# Tuning a nanobody against an archaeal Lrp/AsnC regulator

The most distinctive residue at this site is an arginine on a target helix, next to a run of strand residues, which the starting nanobody approached from several sides with its CDR3 loop. The target is an Lrp/AsnC family transcriptional regulator from a Candidatus Bathyarchaeota archaeon.

Target sequence: MALLKAYLLIVCEVGSERDIEEEIRKVENVTNVDVVYGEYDIIVTVEVNDIKQLDSVVTQIRRIKGVLRTMTLLCD

Starting nanobody: QVQLVESGGGLVQAGGSLTLSCVASGRTFSYLSMGWFRQAPGKEREFVAAISKSGGSTNYADSVKGRFTISRDDAKNTVYLQMNSLKPEETAVYYCAAFFGGDLDGDEGFIEYWGQGTQVTVSS

Structure prediction before any mutation:
């Protein structure tokens, strides 16, 4: 059972959403990825056991080519 | 949610010193890397300094290395920027910044929380 759950809201380069979705799905501890309409392009669900694992997920996603902004919503 | 409130700005003569403070609200301070950015009149906002959530890593813009020091006090939910040997070109609004993750590269796109800013004016 994961101790921490977070949502990452992703803004990416126009037209890169599908490619970025595929790369995000490869990241360990990502449990869901949705491409959405709105101010953000992708919503990522992350379930981890500690903050180090969350940092790892965040860092890996930010390094995907085409990711421009991320916002982390840590569940209480 | 995280709210960041800066203080310590003001008017100082060139060569002088100021300490900026940023108090973070919320329970997540210990999870966050912190940083400072600044925006001079007519210019884009630029990276100044960042510190990791553990306090073990720091990064500085080349223009401030050796003169500015970032630090954090987790007991007070506060990050500091000690600014020494200030130059007139460092006149700017200074913004506190917070983000998850451990990369301290100063990419503004990955800053998740911003303060309102505090004015620093360095007179000659």
């Amino acid at each position: 059972m994961a101790l921490l759950k977070a949502y990452l809201l992703i803004v990416c380069e126009v037209g890169s959403e599908r490619d970025i979705e595929e790369e995000i799905r490869k990241v360990e501890n990502v449990t869901n990825v949705d491409v959405v309409y709105g101010e953000y392009d992708i919503i990522v669900t992350v379930e981890v056991n500690d903050i180090k694992q969350l940092d790892s997920v965040v860092t890996q996603i930010r390094r995907i080519k085409g990711v421009l902004r991320t916002m982390t919503l840590l569940c209480d | 949610q995280v709210q960041l409130v800066e203080s310590g700005g003001g008017l100082v003569q060139a060569g002088g010193s100021l300490t900026l403070s940023c108090v973070a609200s919320g329970r997540t301070f210990s999870y966050l890397s912190m940083g400072w950015f600044r925006q001079a009149p007519g210019k884009e906002r630029e990276f100044v300094a960042a510190i990791s959530k553990s306090g073990g890593s720091t990064n500085y813009a080349d223009s401030v290395k050796g003169r500015f020091t970032i630090s954090r006090d987790d007991a007070k939910n506060t990050v500091y920027l000690q600014m020494n040997s200030l130059k007139p070109e460092e006149t700017a609004v200074y913004y506190c910044a917070a983000f998850f993750g451990g990369d301290l590269d100063g990419d503004e796109g990955f800053i998740e929380y911003w303060g309102q800013g505090t004015q620093v004016t360095v007179s000659s």

All structures and outcomes here were computed, and no affinity was measured. Numbering is sequential along each chain rather than by an antibody scheme. Each candidate was built on, and compared with, the best design so far, called the parent sequence. Replacements are always in the binder, and the residues they contact are the target's.

## 1. G101I/D103N

In CDR3, Gly101 made a backbone hydrogen bond to the target's Asp55, and Asp103 formed a salt bridge with Arg63. Where G101I/D103N was made, predicted affinity dropped sharply. The complex could not be modelled reliably, so any explanation is tentative: isoleucine may have crowded the loop, and asparagine lacks the charge that complements arginine.

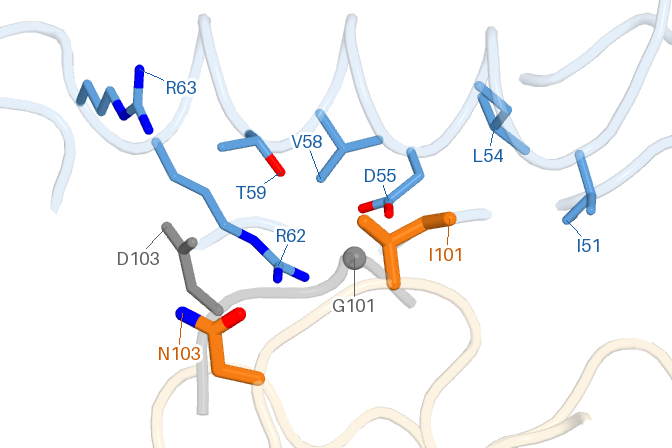
G101I/D103N near the target's Asp55, Arg62 and Arg63, with old side chains gray, new ones orange and target residues blue. The close-ups each come from a single predicted structure, whose polar contacts are dashed; the discussion ignores those that don't recur across predictions.

## 2. K53G/F100D/G109S

Lys53 in CDR2 touched the target's Ile51 and paired with Asp55. In CDR3, Phe100 lay against Ile51, Leu54, Thr72 and Leu74, while Gly109 grazed the strand. With K53G/F100D/G109S, modelled affinity fell. The binder shifted, Gly53 lost the salt bridge, and Ser109 found no stable partner. Asp100 hydrogen-bonded to Thr70 and Thr72, but this apparently could not make up for the lost charge pair and hydrophobic cover.

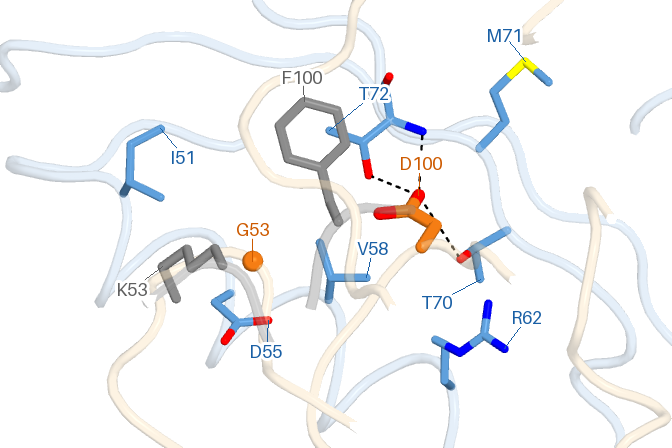
F100D and K53G beside the target's Ile51, Asp55, Thr70 and Thr72.

## 3. F100L/D103E

This candidate changed the ring covering the target's hydrophobic patch and the acid facing Arg63. If I had to sum up the prediction for F100L/D103E in a word, it'd be worse. Glu103 kept the salt bridge and also touched Thr59, but Leu100 packed only against Thr72. I suspect leucine was too small to cover the patch.

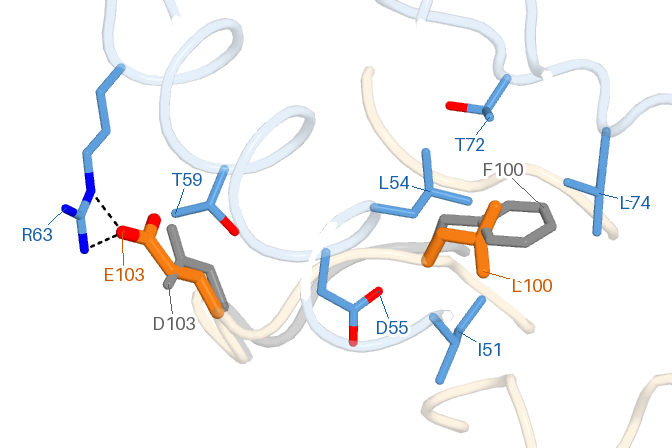
F100L/D103E with the target's Ile51, Leu54, Arg63, Thr72 and Leu74.

## 4. F99Y/E112D

In CDR3, Phe99 only brushed the target's Arg62, while Glu112 paired with that arginine, touched Met71 and hydrogen-bonded to Thr72. According to the prediction, the F99Y/E112D variant bound far better than the parent sequence, and it was carried forward.

Tyr99 remained peripheral. Asp112 kept the salt bridge and the bond to the Thr72 backbone, and the binder's Gly109 gained a backbone-to-backbone hydrogen bond with Thr70, although packing on Ile51 and Leu68 thinned. The shorter acid may have seated the loop better against the strand, but neither replacement was tested alone.

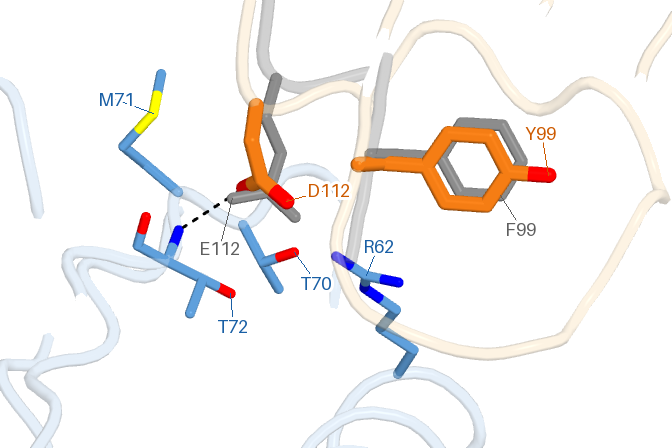
E112D and F99Y near the target's Arg62, Thr70, Met71 and Thr72.

## 5. K53R/F100Y

Lys53 now held only its salt bridge to the target's Asp55, and Phe100 still covered the hydrophobic patch. Where K53R/F100Y was made, predicted affinity climbed, giving a new parent sequence. Arg53 kept the salt bridge and regained contact with Ile51. Tyr100 packed against Thr72 and Leu74 but gave up Ile51 and Leu54. Arginine's longer reach is a plausible benefit, though the credit belongs to the pair.

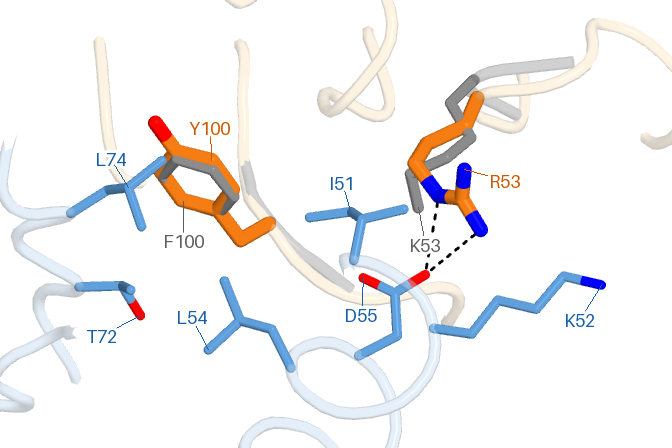
F100Y and K53R among the target's Ile51, Leu54, Asp55, Thr72 and Leu74.

## 6. R53L/Y100F/D103G

Arg53 and Asp103 paired with the target's Asp55 and Arg63 respectively, and Tyr100 rested on Thr72 and Leu74. With R53L/Y100F/D103G, computed affinity fell steeply. Phe100 reproduced the tyrosine's contacts and Leu53 still touched Ile51, but both salt bridges vanished, which was the likeliest cost.

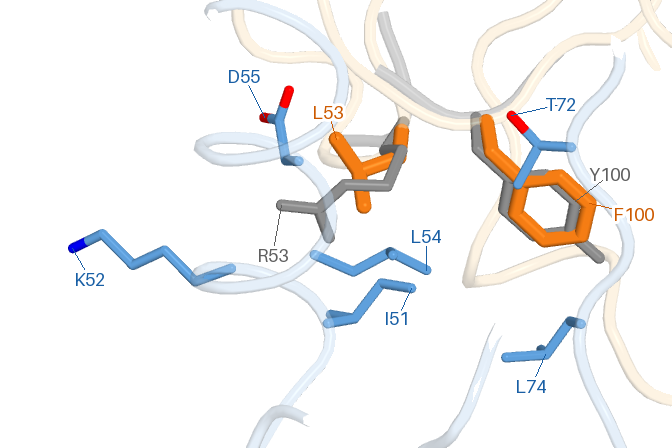
Y100F and R53L near the target's Ile51, Asp55, Thr72 and Leu74.

## 7. R53A/G109R/D112Y

Arg53 paired with the target's Asp55, Gly109 bonded to the Thr70 backbone, and Asp112 paired with Arg62. In a word, the prediction for R53A/G109R/D112Y was worse, and by a wide margin. All of those interactions disappeared. Tyr112 packed along Thr70, Met71 and Thr72 and bonded to the strand's backbone, but a neutral ring probably could not stand in for an acid beside arginine.

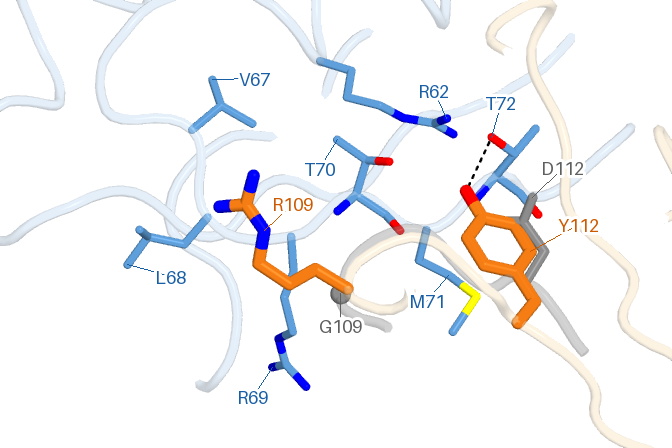
D112Y and G109R along the target's Arg62 and Val67 through Thr72.

## 8. D103L/D112E

The binder's Asp103 and Asp112 faced the target's Arg63 and Arg62 respectively. The D103L/D112E variant was predicted to bind far worse than the parent sequence. Leu103 had no lasting contact. Glu112 kept its salt bridge, but the Gly109 bond to Thr70 was lost, consistent with the longer acid displacing the loop.

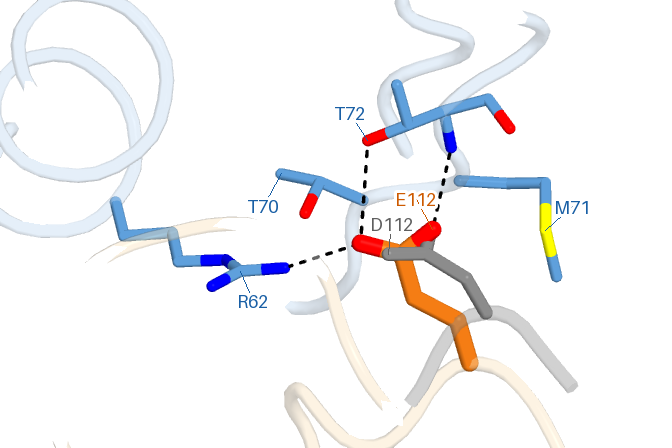
D112E beside the target's Arg62, Thr70, Met71 and Thr72.

## 9. R53A/G109R

Arg53 touched the target's Ile51 and Asp55, and Gly109 bonded to Thr70. Where R53A/G109R was made, modelled affinity plunged. Ala53 lost steady contact, and Arg109 traded the Thr70 bond for one to the Val67 backbone. A bulky cation may also be unwelcome near the target's Arg69. Evidently candidate 7 did not need D112Y to suffer a large loss.

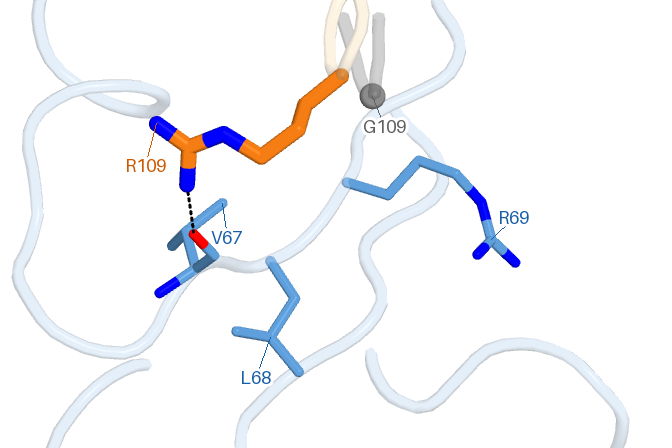
G109R next to the target's Val67, Leu68 and Arg69.

## 10. D103S/F110W

Asp103 paired with the target's Arg63, while Phe110 in CDR3 lay against Arg62, Arg69 and Thr70. With D103S/F110W, expected affinity declined. Trp110 preserved that packing and added Leu68, whereas Ser103 made no stable contact. The missing salt bridge seems the better explanation.

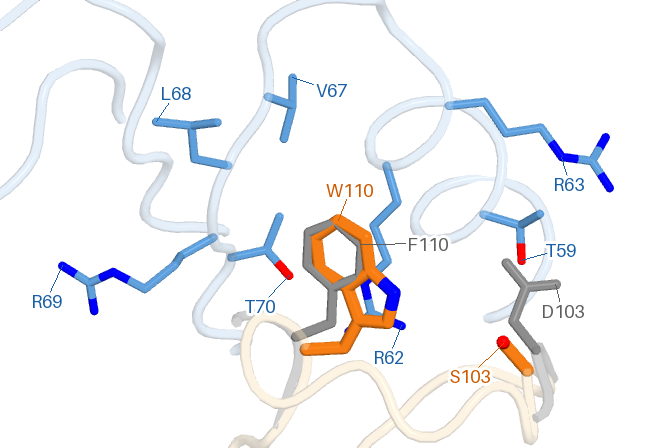
F110W and D103S near the target's Arg62, Arg63, Leu68, Arg69 and Thr70.

## 11. G109K/F110I

Gly109 and Phe110 together held CDR3 against the target's strand around Thr70. My summary of the prediction for G109K/F110I would be much worse. Lys109 lost the backbone bond, Ile110 packed only on Arg62, and the binder's Asp103 separated from Arg63. A branched side chain probably could not span helix and strand as the flat ring had.

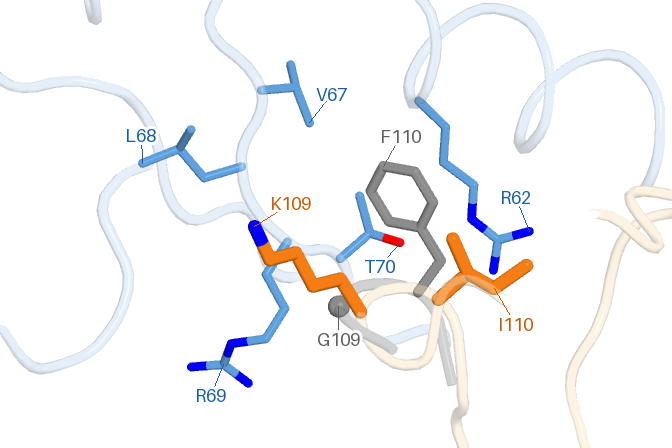
F110I and G109K with the target's Arg62, Arg69 and Thr70.

## 12. F110N/D112W

Phe110 packed on the target's Arg62, and Asp112 paired with its charge. According to the prediction, the F110N/D112W variant bound far worse than the parent sequence. No trustworthy pose emerged, so I can only infer that removing both partners of that arginine was too disruptive.

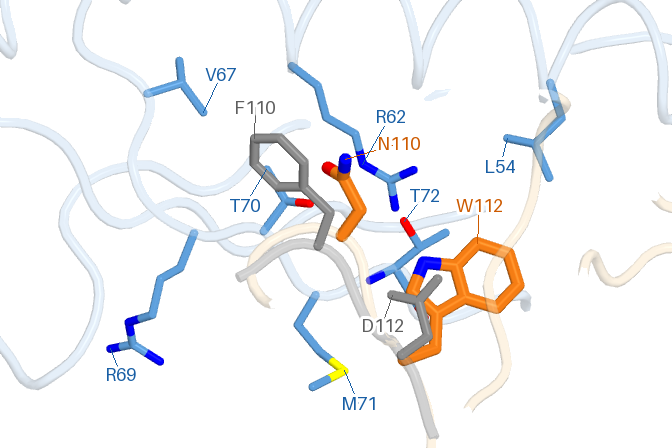
D112W and F110N, laid onto the parent's pose, near the target's Arg62, Thr70 and Thr72.

## 13. Y31V/G102R/G109D

Tyr31 in CDR1 covered the target's Ile51 and Leu74, Gly102 in CDR3 skimmed Asp55 and Thr59, and Gly109 bonded to Thr70. Where Y31V/G102R/G109D was made, predicted affinity dropped heavily. Val31 no longer reached Leu74, but Arg102 gained a backbone bond to Thr59, and Asp109 kept the Thr70 bond while touching Arg69. The lost aromatic cover may have mattered, though these contacts hardly explain so large a drop.

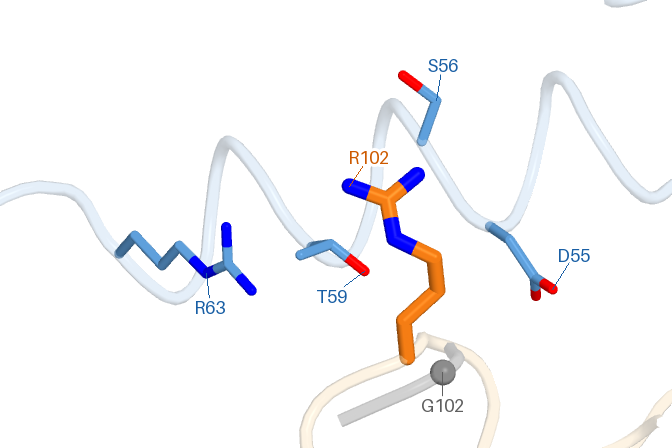
G102R near the target's Asp55, Ser56, Thr59 and Arg63.

## 14. Y99F/Y100N

Tyr99 only grazed the target's Arg62, while Tyr100 bonded to it through the backbone and packed on Thr72 and Leu74. With Y99F/Y100N, computed affinity fell a long way. Phe99 stayed peripheral, and Asn100 kept only Thr72. The binder's Asp105 picked up Arg62, but Phe110 lost its backbone bond there. The ring at 100 may therefore help organize the loop as well as supply packing.

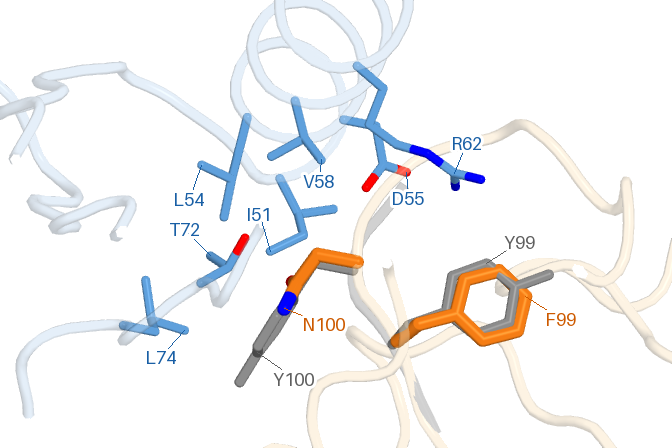
Y100N and Y99F near the target's Arg62, Thr72 and Leu74.

## 15. Y31M/G101W

Tyr31 lay on the target's Ile51 and Leu74, and Gly101 bonded to Asp55. The prediction for Y31M/G101W comes down to much worse. Met31 lost Leu74, and Trp101 pressed against Asp55, Val58 and Arg62. Despite new contacts elsewhere, the binder's Tyr100 and Phe110 both lost their backbone bonds to Arg62. As candidate 1 hinted, position 101 seems to have little room for bulk.

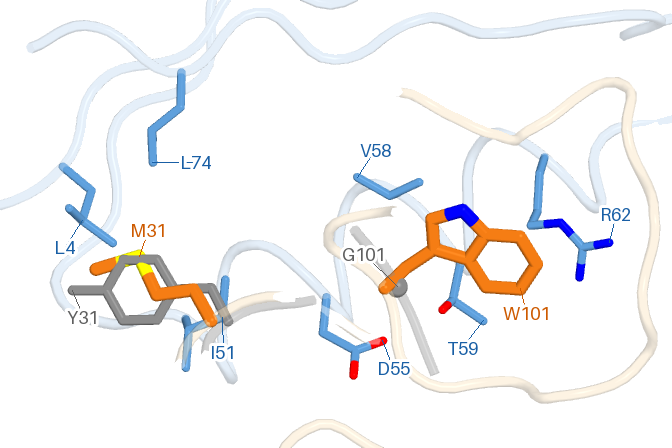
G101W and Y31M with the target's Ile51, Asp55, Val58, Arg62 and Leu74.

## 16. R53A/D112E

Arg53 paired with the target's Asp55, and Asp112 with Arg62. The R53A/D112E variant was predicted to bind worse than the parent sequence. Ala53 touched Ile51 but could form no salt bridge. Glu112 made extensive strand contacts, yet the Gly109 bond to Thr70 and the Tyr100 contact with Leu74 disappeared, just as in candidate 8. That repetition suggests aspartate fits this loop better.

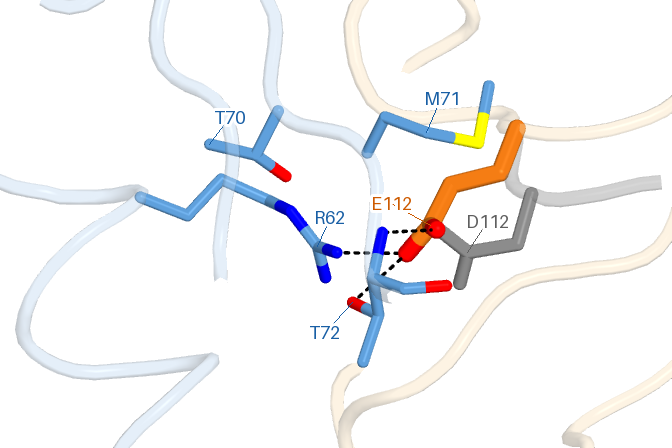
D112E against the target's Arg62, Thr70, Met71 and Thr72.

## 17. S33A/G56D/G102K

The binder's Ser33 in CDR1 and Gly56 in CDR2 had no stable target contacts, and Gly102 skimmed the target's Asp55 and Thr59. Where S33A/G56D/G102K was made, predicted affinity climbed, and all three replacements were kept.

Ala33 and Asp56 stayed off the interface. Lys102 packed on Asp55 and made a backbone bond to Thr59, while the binder's Asp112 added a hydrogen bond to Thr72. Lysine beside an acid is chemically sensible, but it was never isolated, and Arg102 made a similar backbone bond in the much poorer candidate 13.

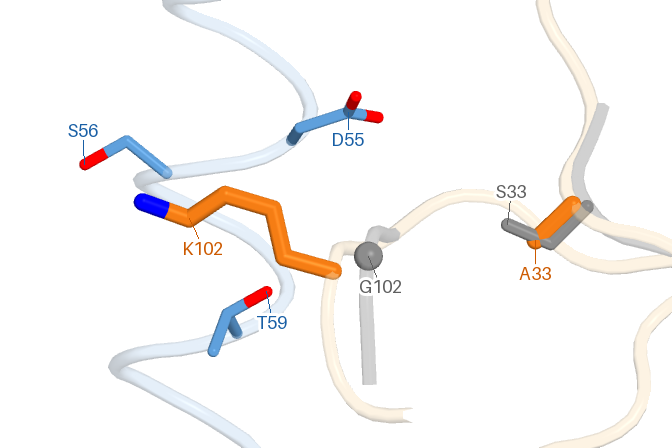
G102K and S33A, shown with the target's Asp55, Ser56 and Thr59.

## What the predictions favor

Candidate 17 was the best overall, with a confidently modelled interface and far better predicted binding than the start. It carried S33A/K53R/G56D/F99Y/F100Y/G102K/E112D.

Final nanobody: QVQLVESGGGLVQAGGSLTLSCVASGRTFSYLAMGWFRQAPGKEREFVAAISRSGDSTNYADSVKGRFTISRDDAKNTVYLQMNSLKPEETAVYYCAAYYGKDLDGDEGFIDYWGQGTQVTVSS

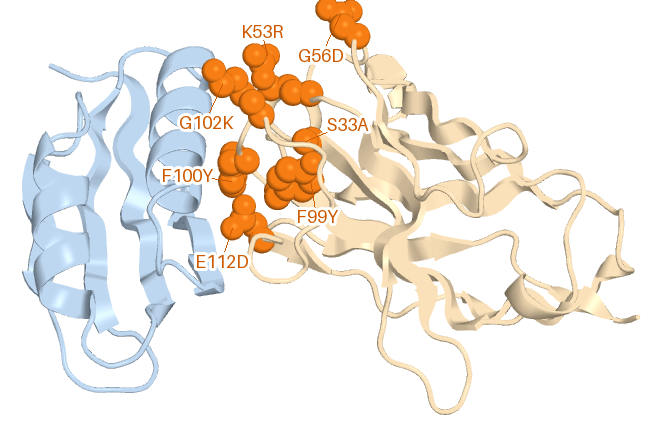
The whole final complex, with the target pale blue, the binder pale orange and side chains that differ from the start as orange spheres.

The predictions favor matching this target's charges: a basic residue at binder position 53 for Asp55, an acid at 103 for Arg63, and an acid at 112, preferably aspartate, for Arg62 and the Thr72 backbone. The final model also paired the binder's Arg27 with the target's Asp76, though that position was never varied.

They also favor aromatic rings at binder positions 31 and 100 over the patch formed by Ile51, Leu54, Thr72 and Leu74, and at 110 between Arg62 and the strand. Glycine appears safest at 101 and 109, where the loop's backbone bonds to Asp55 and Thr70, while 102 accommodated lysine.

Since every candidate combined replacements, these preferences remain inferences. The changes to avoid appear to be neutralizing the salt bridges, swapping those rings for smaller side chains, and adding bulk at 101 or 109, even when doing so creates new contacts.